# Fitting an antibody to a DUF3022 protein

The target is a DUF3022 domain-containing protein, possibly just one domain of it. The modelled site spans helices, strands and loops, mixing charged side chains with hydrophobic ones.

Target sequence: MDDYQYDCASAEFGELARVICDLFPEQTRFAERADEAGRLLSVHWLAMRFGATPRKTTLDVRFTSAALRRYLALKPMQRARSHAVLRAYVEATLGSLEERHAAGETVPRETTLELGDEFA

Starting antibody Fv: VH: EVQLVESGGGLVQPGGSLKLSCAASGFDFSDYRMNWVRQAPGKGLEWVARIRMKSYFFDTYYADSVKDRFTISRDDSKNTAYLQMNNLKTEDTAVYYCARTPPRYSRGFEYWGQGTLVTVSS VL: QTVVTQEPSLTVSPGGTVTLTCGSSTGAVTFLTTLNWVQQKPGQAPRGLIGSTDDKVSGTPARFSGSLLGGKAALTLSGVQPEDEAEYYCLLSRRRSFVFGGGTKLTVL

Folding the sequences together gives this model.
Amino acid sequence: MDDYQYDCASAEFGELARVICDLFPEQTRFAERADEAGRLLSVHWLAMRFGATPRKTTLDVRFTSAALRRYLALKPMQRARSHAVLRAYVEATLGSLEERHAAGETVPRETTLELGDEFA
Amino acid sequence: EVQLVESGGGLVQPGGSLKLSCAASGFDFSDYRMNWVRQAPGKGLEWVARIRMKSYFFDTYYADSVKDRFTISRDDSKNTAYLQMNNLKTEDTAVYYCARTPPRYSRGFEYWGQGTLVTVSS
Amino acid sequence: QTVVTQEPSLTVSPGGTVTLTCGSSTGAVTFLTTLNWVQQKPGQAPRGLIGSTDDKVSGTPARFSGSLLGGKAALTLSGVQPEDEAEYYCLLSRRRSFVFGGGTKLTVL
Repeated sequence: MDDYQYDCASAEFGELARVICDLFPEQTRFAERADEAGRLLSVHWLAMRFGATPRKTTLDVRFTSAALRRYLALKPMQRARSHAVLRAYVEATLGSLEERHAAGETVPRETTLELGDEFA
Repeated sequence: EVQLVESGGGLVQPGGSLKLSCAASGFDFSDYRMNWVRQAPGKGLEWVARIRMKSYFFDTYYADSVKDRFTISRDDSKNTAYLQMNNLKTEDTAVYYCARTPPRYSRGFEYWGQGTLVTVSS
Repeated sequence: QTVVTQEPSLTVSPGGTVTLTCGSSTGAVTFLTTLNWVQQKPGQAPRGLIGSTDDKVSGTPARFSGSLLGGKAALTLSGVQPEDEAEYYCLLSRRRSFVFGGGTKLTVL
């Protein structure tokens, strides 16, 4: 939250961003987006890479329509389990990519993580 | 012109306390994160503490070496950041710099003050 | 406890090229690491050179560039000038852990 940029129209997506923000570099940008596939939290930062200047890198966190609907129907005090699931999945995704990067692999410019019934 | 001026350094005995000030001018102080960084004589730089803007509830961060002894604060009406140092030890002897970090992306520790010397000696 | 390691000293001739490195004891510098470079000339306060990995602070000469090299952060100086003689510090941060390296003393001879 503190060293990050938020472009989230809804309070709920702003809170989802704050759940995971410290897993990303300072000045990472979080945006609520919607497209034909639904709503997602888009996460952008400037990432170091081997032998080249840093590049904008994106993690899109997509929610299935059913899971997002169930989450939005929860009262704020009831959302802790969903937040823990979001954080765990993002942490695992970033951890896997970081291990591959440290081993010399190129990190993809875009990564998508989809959350369904496990989220809500 | 961006200026950061540290003050409040001096000689203090082990176990003593000091409060440092960092007076800022030439920019909108309330928009910036503020940091303290110290440098022991003949040694390298050590980050000490950071305080955020009011919009982030003035959240603070500390290096492990000073946690629970030092407190960073700010008064935006006076364009001043502070470092309250308690239970000082000889290893806290250093020049203390303040530095701003921009509210937005990519500029890092852009501007620094000239520093204030703290000497902890019996 | 994280230790950030830099070469203690390096020497380069005027006009030459030198690369300073910055590594972490807890693992490789990765796409999740934030990097800053700071210059300190003798008897002076530090000044920022590069923030957020490769973005230059205003007034930083074009000859300075930041990158990732072999699991470490790197600062490359191309066409080194005598005024570049200074001590150079990296600051690595990840998950709000902020650690300076020990500094590299660059001598221009």

All structures and binding effects here are computed, not measured. Antibody residues are marked heavy or light, and numbering runs sequentially along each chain. Each trial mutates the parent, the best design so far.

## Light CDR1 and CDR3, and heavy CDR2

True or false: light L32->K with light F98->E changes binding very little?

Prediction: false, binding deteriorates sharply. In the parent, light L32 rests against target W45, L94 and E98, and light F98 against target E26. The variant cannot be placed reliably. Lysine among hydrophobic residues or glutamate beside an acid could each be responsible.

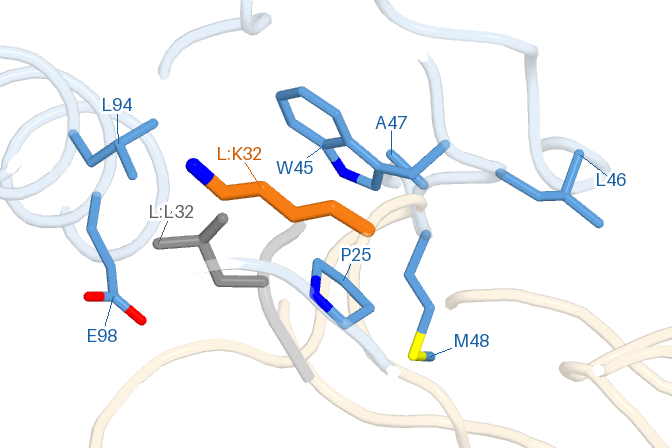
Light L32->K is overlaid on the parent's pose, with the old side chain gray, the new one orange, and target residues including W45, L94 and E98 blue. Only one of the repeated predictions is pictured each time, with dashes for its possible hydrogen bonds; a bond that most other predictions lack is treated as absent in the text.

Will heavy Y56->E let the antibody engage the target more strongly?

Prediction: yes, more strongly. The tyrosine lies against target D2 and hydrogen-bonds to the backbone of target Y4. Glutamate gives up both and sits near the like-charged target D3, so the contacts do not explain the gain. The mutation carries forward.

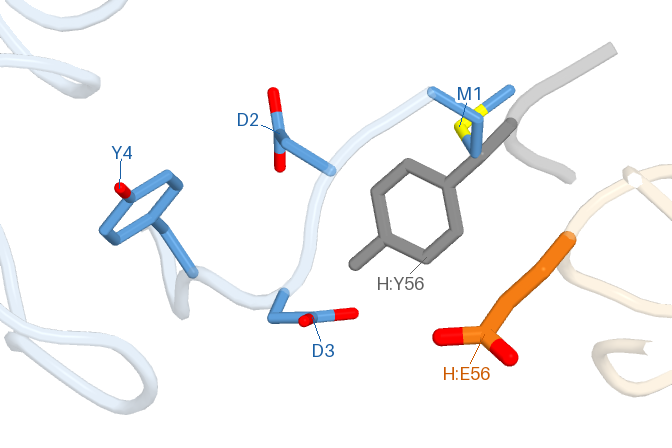
Heavy Y56->E appears beside target D2, D3 and Y4.

Quick sanity check on light T33->Y: gain, loss or wash?

Prediction: a gain. Threonine grazes target M48, while tyrosine also brushes target P25 and E98. Nearby, light T30 gains contact with target H101 and light F31 with target A47, though light L32 leaves target W45. The benefit may come from how the loop settles. This becomes the parent.

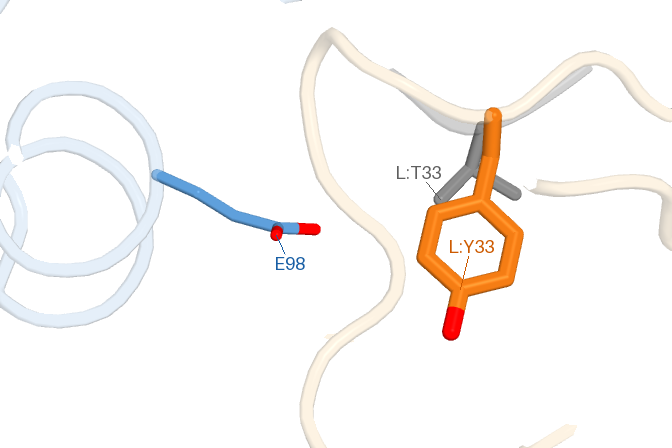
Light T33->Y is shown with target E98.

Can light Y33->K with light S93->K be regarded as beneficial?

Prediction: no, the pair is highly detrimental. Replacing faint contacts, light K33 forms a salt bridge with target E98 and light K93 hydrogen-bonds to the backbone of target D22. But light R94 loses its own bridge to target E98, and light F31 its backbone hydrogen bond to target W45. The new bonds may displace more useful ones.

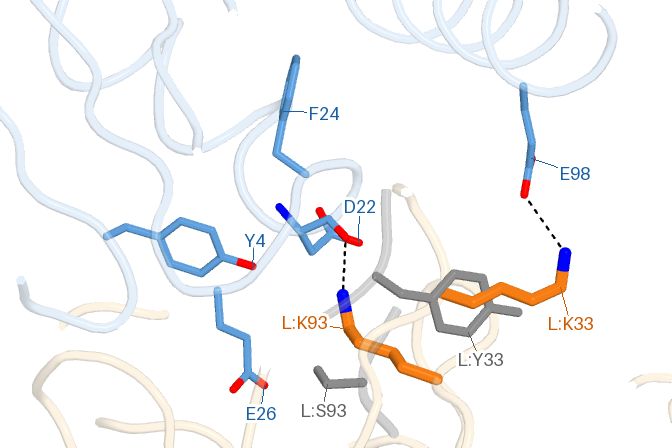
Light Y33->K and S93->K appear with target D22, E26 and E98.

## Light CDR1 and CDR2

True or false: light F31->Y makes little difference to binding?

Prediction: false, binding is far weaker. Phenylalanine nestles among target W45, A47, L97, E98, H101 and V107. Tyrosine keeps these neighbors and adds target T57, while light T30 slips off target H101. The contacts hardly explain so large a loss, though burying a hydroxyl in a mostly hydrophobic pocket may be costly.

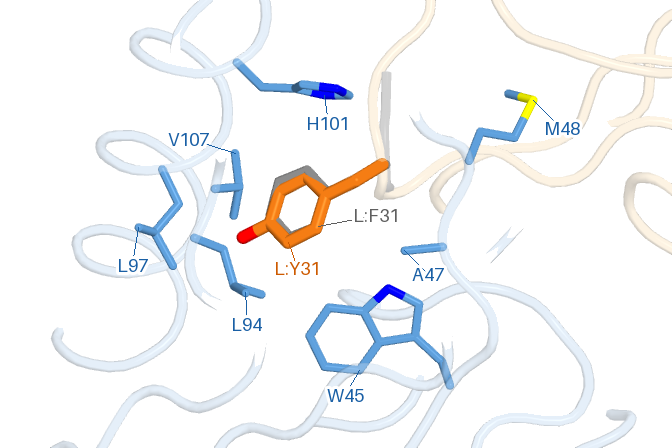
Light F31->Y sits among target W45, L97, H101 and V107.

Will light D54->S strengthen the antibody's hold?

Prediction: no, it weakens it. Aspartate leans on target P54, whereas the shorter serine only skims target M48. Even a charged side chain can supply packing, and serine probably lacks the reach.

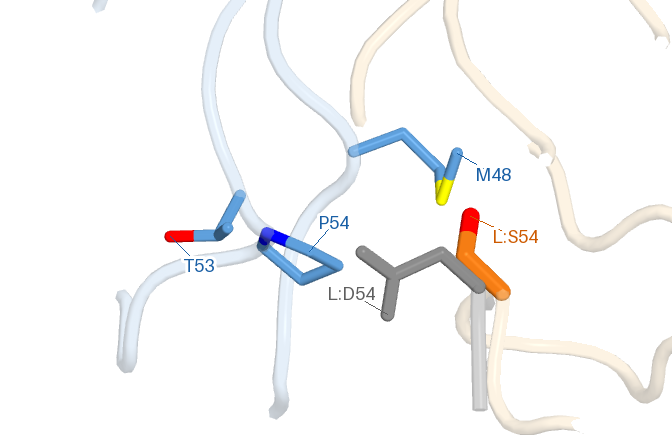
Light D54->S is drawn with target M48, T53 and P54.

Is light T34->H a gain, a loss or a wash?

Prediction: a loss. Threonine sits against target P25, and histidine against target E26. Light L68 gains a backbone hydrogen bond with target R49, but light T53 leaves target M48, and light T53 and D54 both leave target P54. The bulkier ring may unseat the neighboring CDR2 loop.

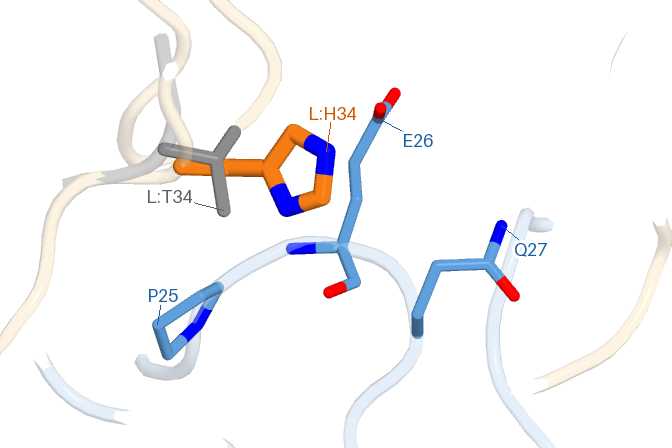
Light T34->H appears beside target P25, E26 and Q27.

Can light L35->M be counted as helpful?

Prediction: no, it is very harmful. Leucine presses against target M48, but methionine finds no stable partner. The antibody shifts, and light T53 loses target M48 and P54. Both side chains are hydrophobic, so leucine's branched shape seems to matter.

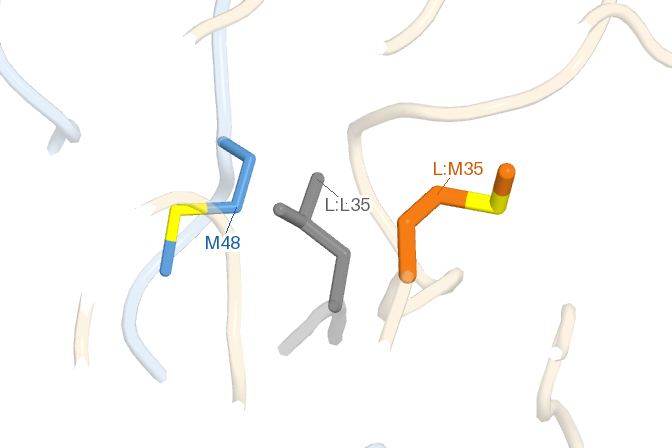
Light L35->M is shown with target M48.

True or false: light A28->L with light L35->K leaves binding much as it is?

Prediction: false, binding falls steeply. Light position 28 touches target A102 either way, while lysine loses leucine's contact with target M48. Light F31 also loses its backbone bond to target W45. The previous trial makes light position 35 the likelier cause, but neither mutation is tested alone.

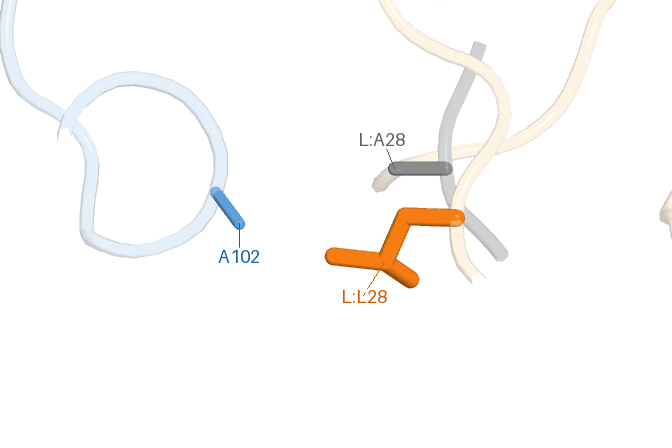
Light A28->L is drawn beside target A102.

## Light CDR1 and heavy CDR3

Will heavy P103->G with light F31->N tighten binding?

Prediction: no, binding is much weaker. Heavy position 103 trades glancing contacts with target D3 and Y4 for others with target Q5 and Q27. Light N31 keeps the backbone hydrogen bonds but no longer packs against target W45, A47, L97 or E98. An underfilled pocket is a plausible cause, though glycine's flexibility may contribute.

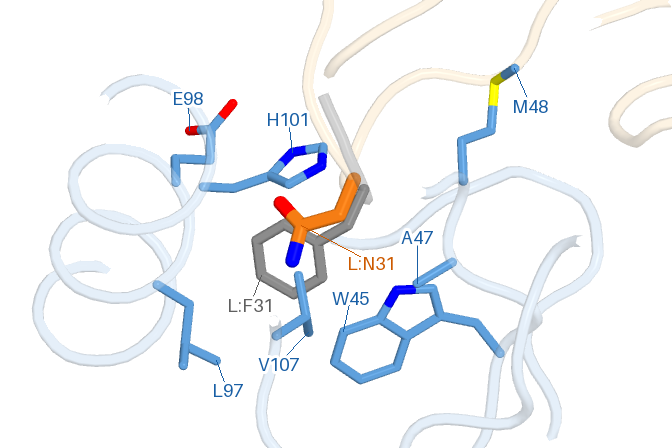
Light F31->N appears among target W45, L97, H101 and V107.

A quick check on light T30->F: gain, loss or wash?

Prediction: a large loss. Threonine hydrogen-bonds to target E98 and touches target H101. Phenylalanine, with no hydroxyl, instead meets target M48 through packing and a backbone bond. The antibody shifts, and light L35 loses that same methionine. The ring appears too bulky for threonine's place.

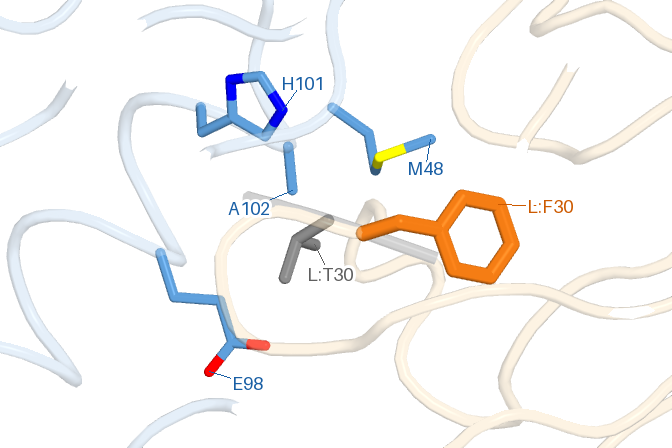
Light T30->F is shown with target M48, E98 and H101.

Can heavy R104->F with heavy Y105->T be considered beneficial?

Prediction: yes, the pair is beneficial. In the parent, heavy R104 grazes target D3 and Q27, while heavy Y105 lies against target R29 and L46. Now heavy F104 takes over at target R29, and heavy T105 just brushes target Q27. Heavy R33 and light T34 also gain hydrogen bonds to the backbone of target E26. An aromatic ring plausibly suits the target's arginine better than another positive charge, but the credit belongs to the pair. Both carry forward.

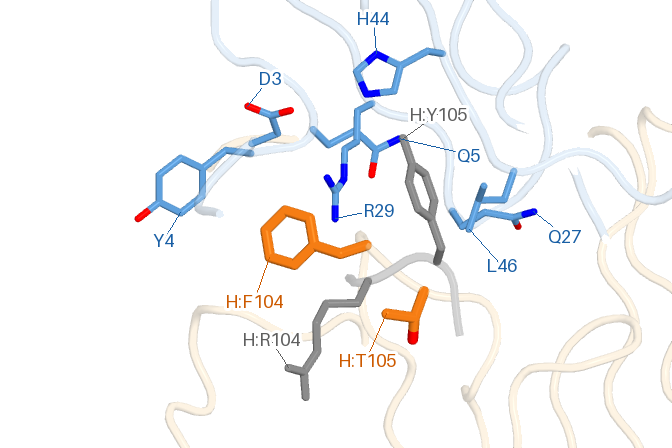
Heavy R104->F and Y105->T appear with target Q27, R29 and L46.

## The CDR3 loops and their surroundings

True or false: heavy F104->D with light R95->G hardly alters binding?

Prediction: false, binding deteriorates greatly. Aspartate loses the ring's contact with target R29 and forms no lasting salt bridge in return. Glycine gives up arginine's packing against target L23 and its bridge to target E91, leaving only faint contacts. Either loss could dominate.

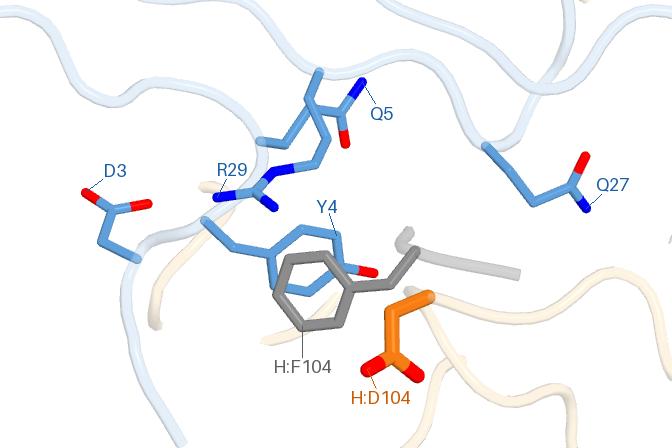
Heavy F104->D is drawn with target D3, Q27 and R29.

Will heavy F104->P make the antibody bind more strongly?

Prediction: no, less strongly. Where phenylalanine rests on target R29, proline only skims target Q27 and R29, and light S52 loses contact with target M48. This suggests the aromatic ring is useful, although proline may also constrain the loop.

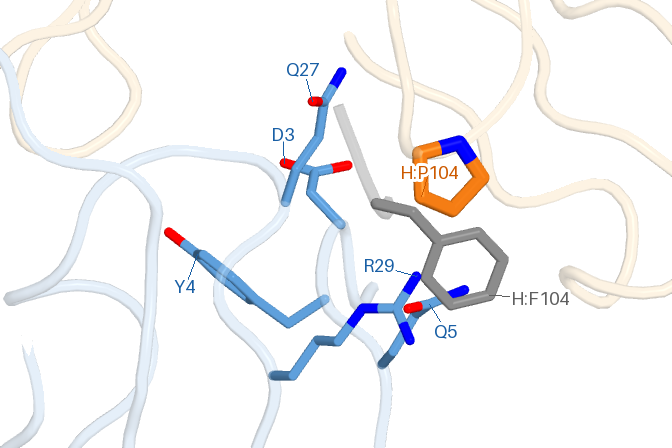
Heavy F104->P appears near target Q27 and R29.

Gain, loss or wash for light S52->G?

Prediction: a wash. Serine's contact with target M48 fades to a graze, while light F31 picks up target T57. This small side chain seems dispensable, but the parent stays unchanged.

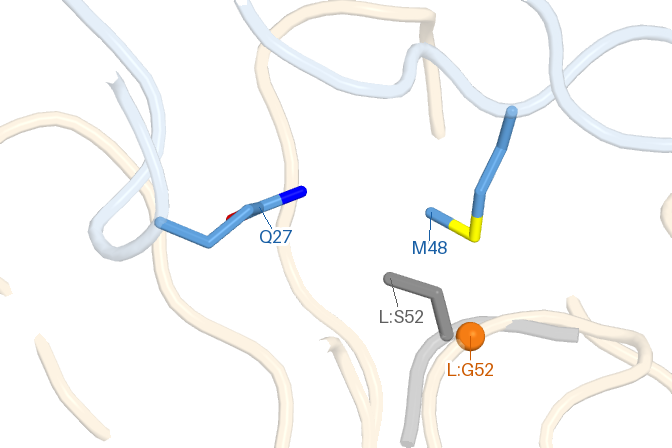
Light S52->G is shown with target Q27 and M48.

Can heavy R33->N with light F31->L be called an improvement?

Prediction: no, the pair is detrimental. Asparagine loses arginine's salt bridge and hydrogen bond to target E26. Leucine keeps the backbone bonds and much of the pocket, but misses target A47 and V107. Heavy D59 also loses its bridge to target R18, and heavy F104 leaves target R29. The two mutations' effects cannot be separated.

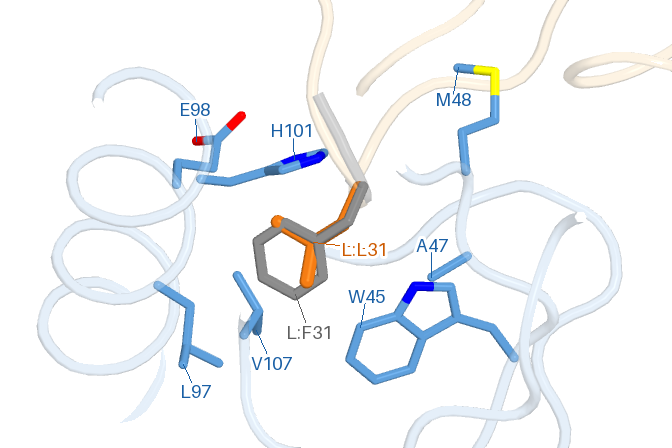
Light F31->L sits among target W45, A47, H101 and V107.

## The whole interface

The best design carries heavy Y56->E, R104->F and Y105->T plus light T33->Y, and is predicted to bind far better than the starting antibody.

Final sequence: VH: EVQLVESGGGLVQPGGSLKLSCAASGFDFSDYRMNWVRQAPGKGLEWVARIRMKSEFFDTYYADSVKDRFTISRDDSKNTAYLQMNNLKTEDTAVYYCARTPPFTSRGFEYWGQGTLVTVSS VL: QTVVTQEPSLTVSPGGTVTLTCGSSTGAVTFLYTLNWVQQKPGQAPRGLIGSTDDKVSGTPARFSGSLLGGKAALTLSGVQPEDEAEYYCLLSRRRSFVFGGGTKLTVL

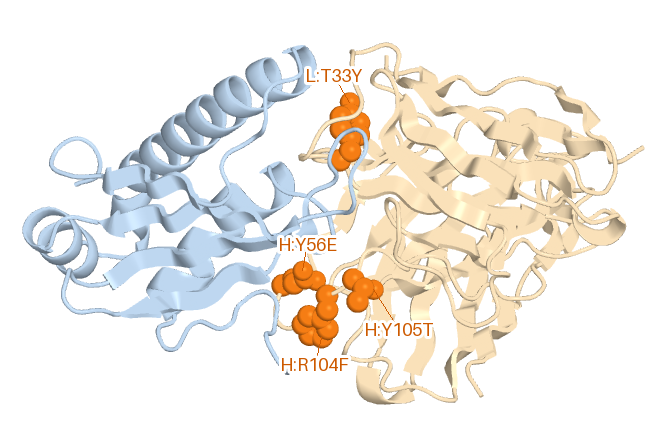
The final complex shows the target in pale blue, the antibody in pale orange and the mutated side chains as orange spheres.

In the light chain, the predictions favor a closely fitted CDR1: phenylalanine at light 31 in the pocket around target W45 and H101, a small hydrogen-bonding threonine at light 30 beside target E98, and leucine at light 35 against target M48. They also prefer compact light T34, and light D54 reaching target P54.

In the heavy chain, they favor an aromatic ring at heavy 104 against target R29, paired with threonine at heavy 105. The best model also matches heavy R33 and R50 with target E26, light R94 with target E98, and light R95 with target E91, though no trial isolates these salt bridges.

The predictions argue against extra bulk at light 30 or 34, polar groups at light 31, and new charges that compete with existing salt bridges. Where the fit is close, even a conservative swap can be costly.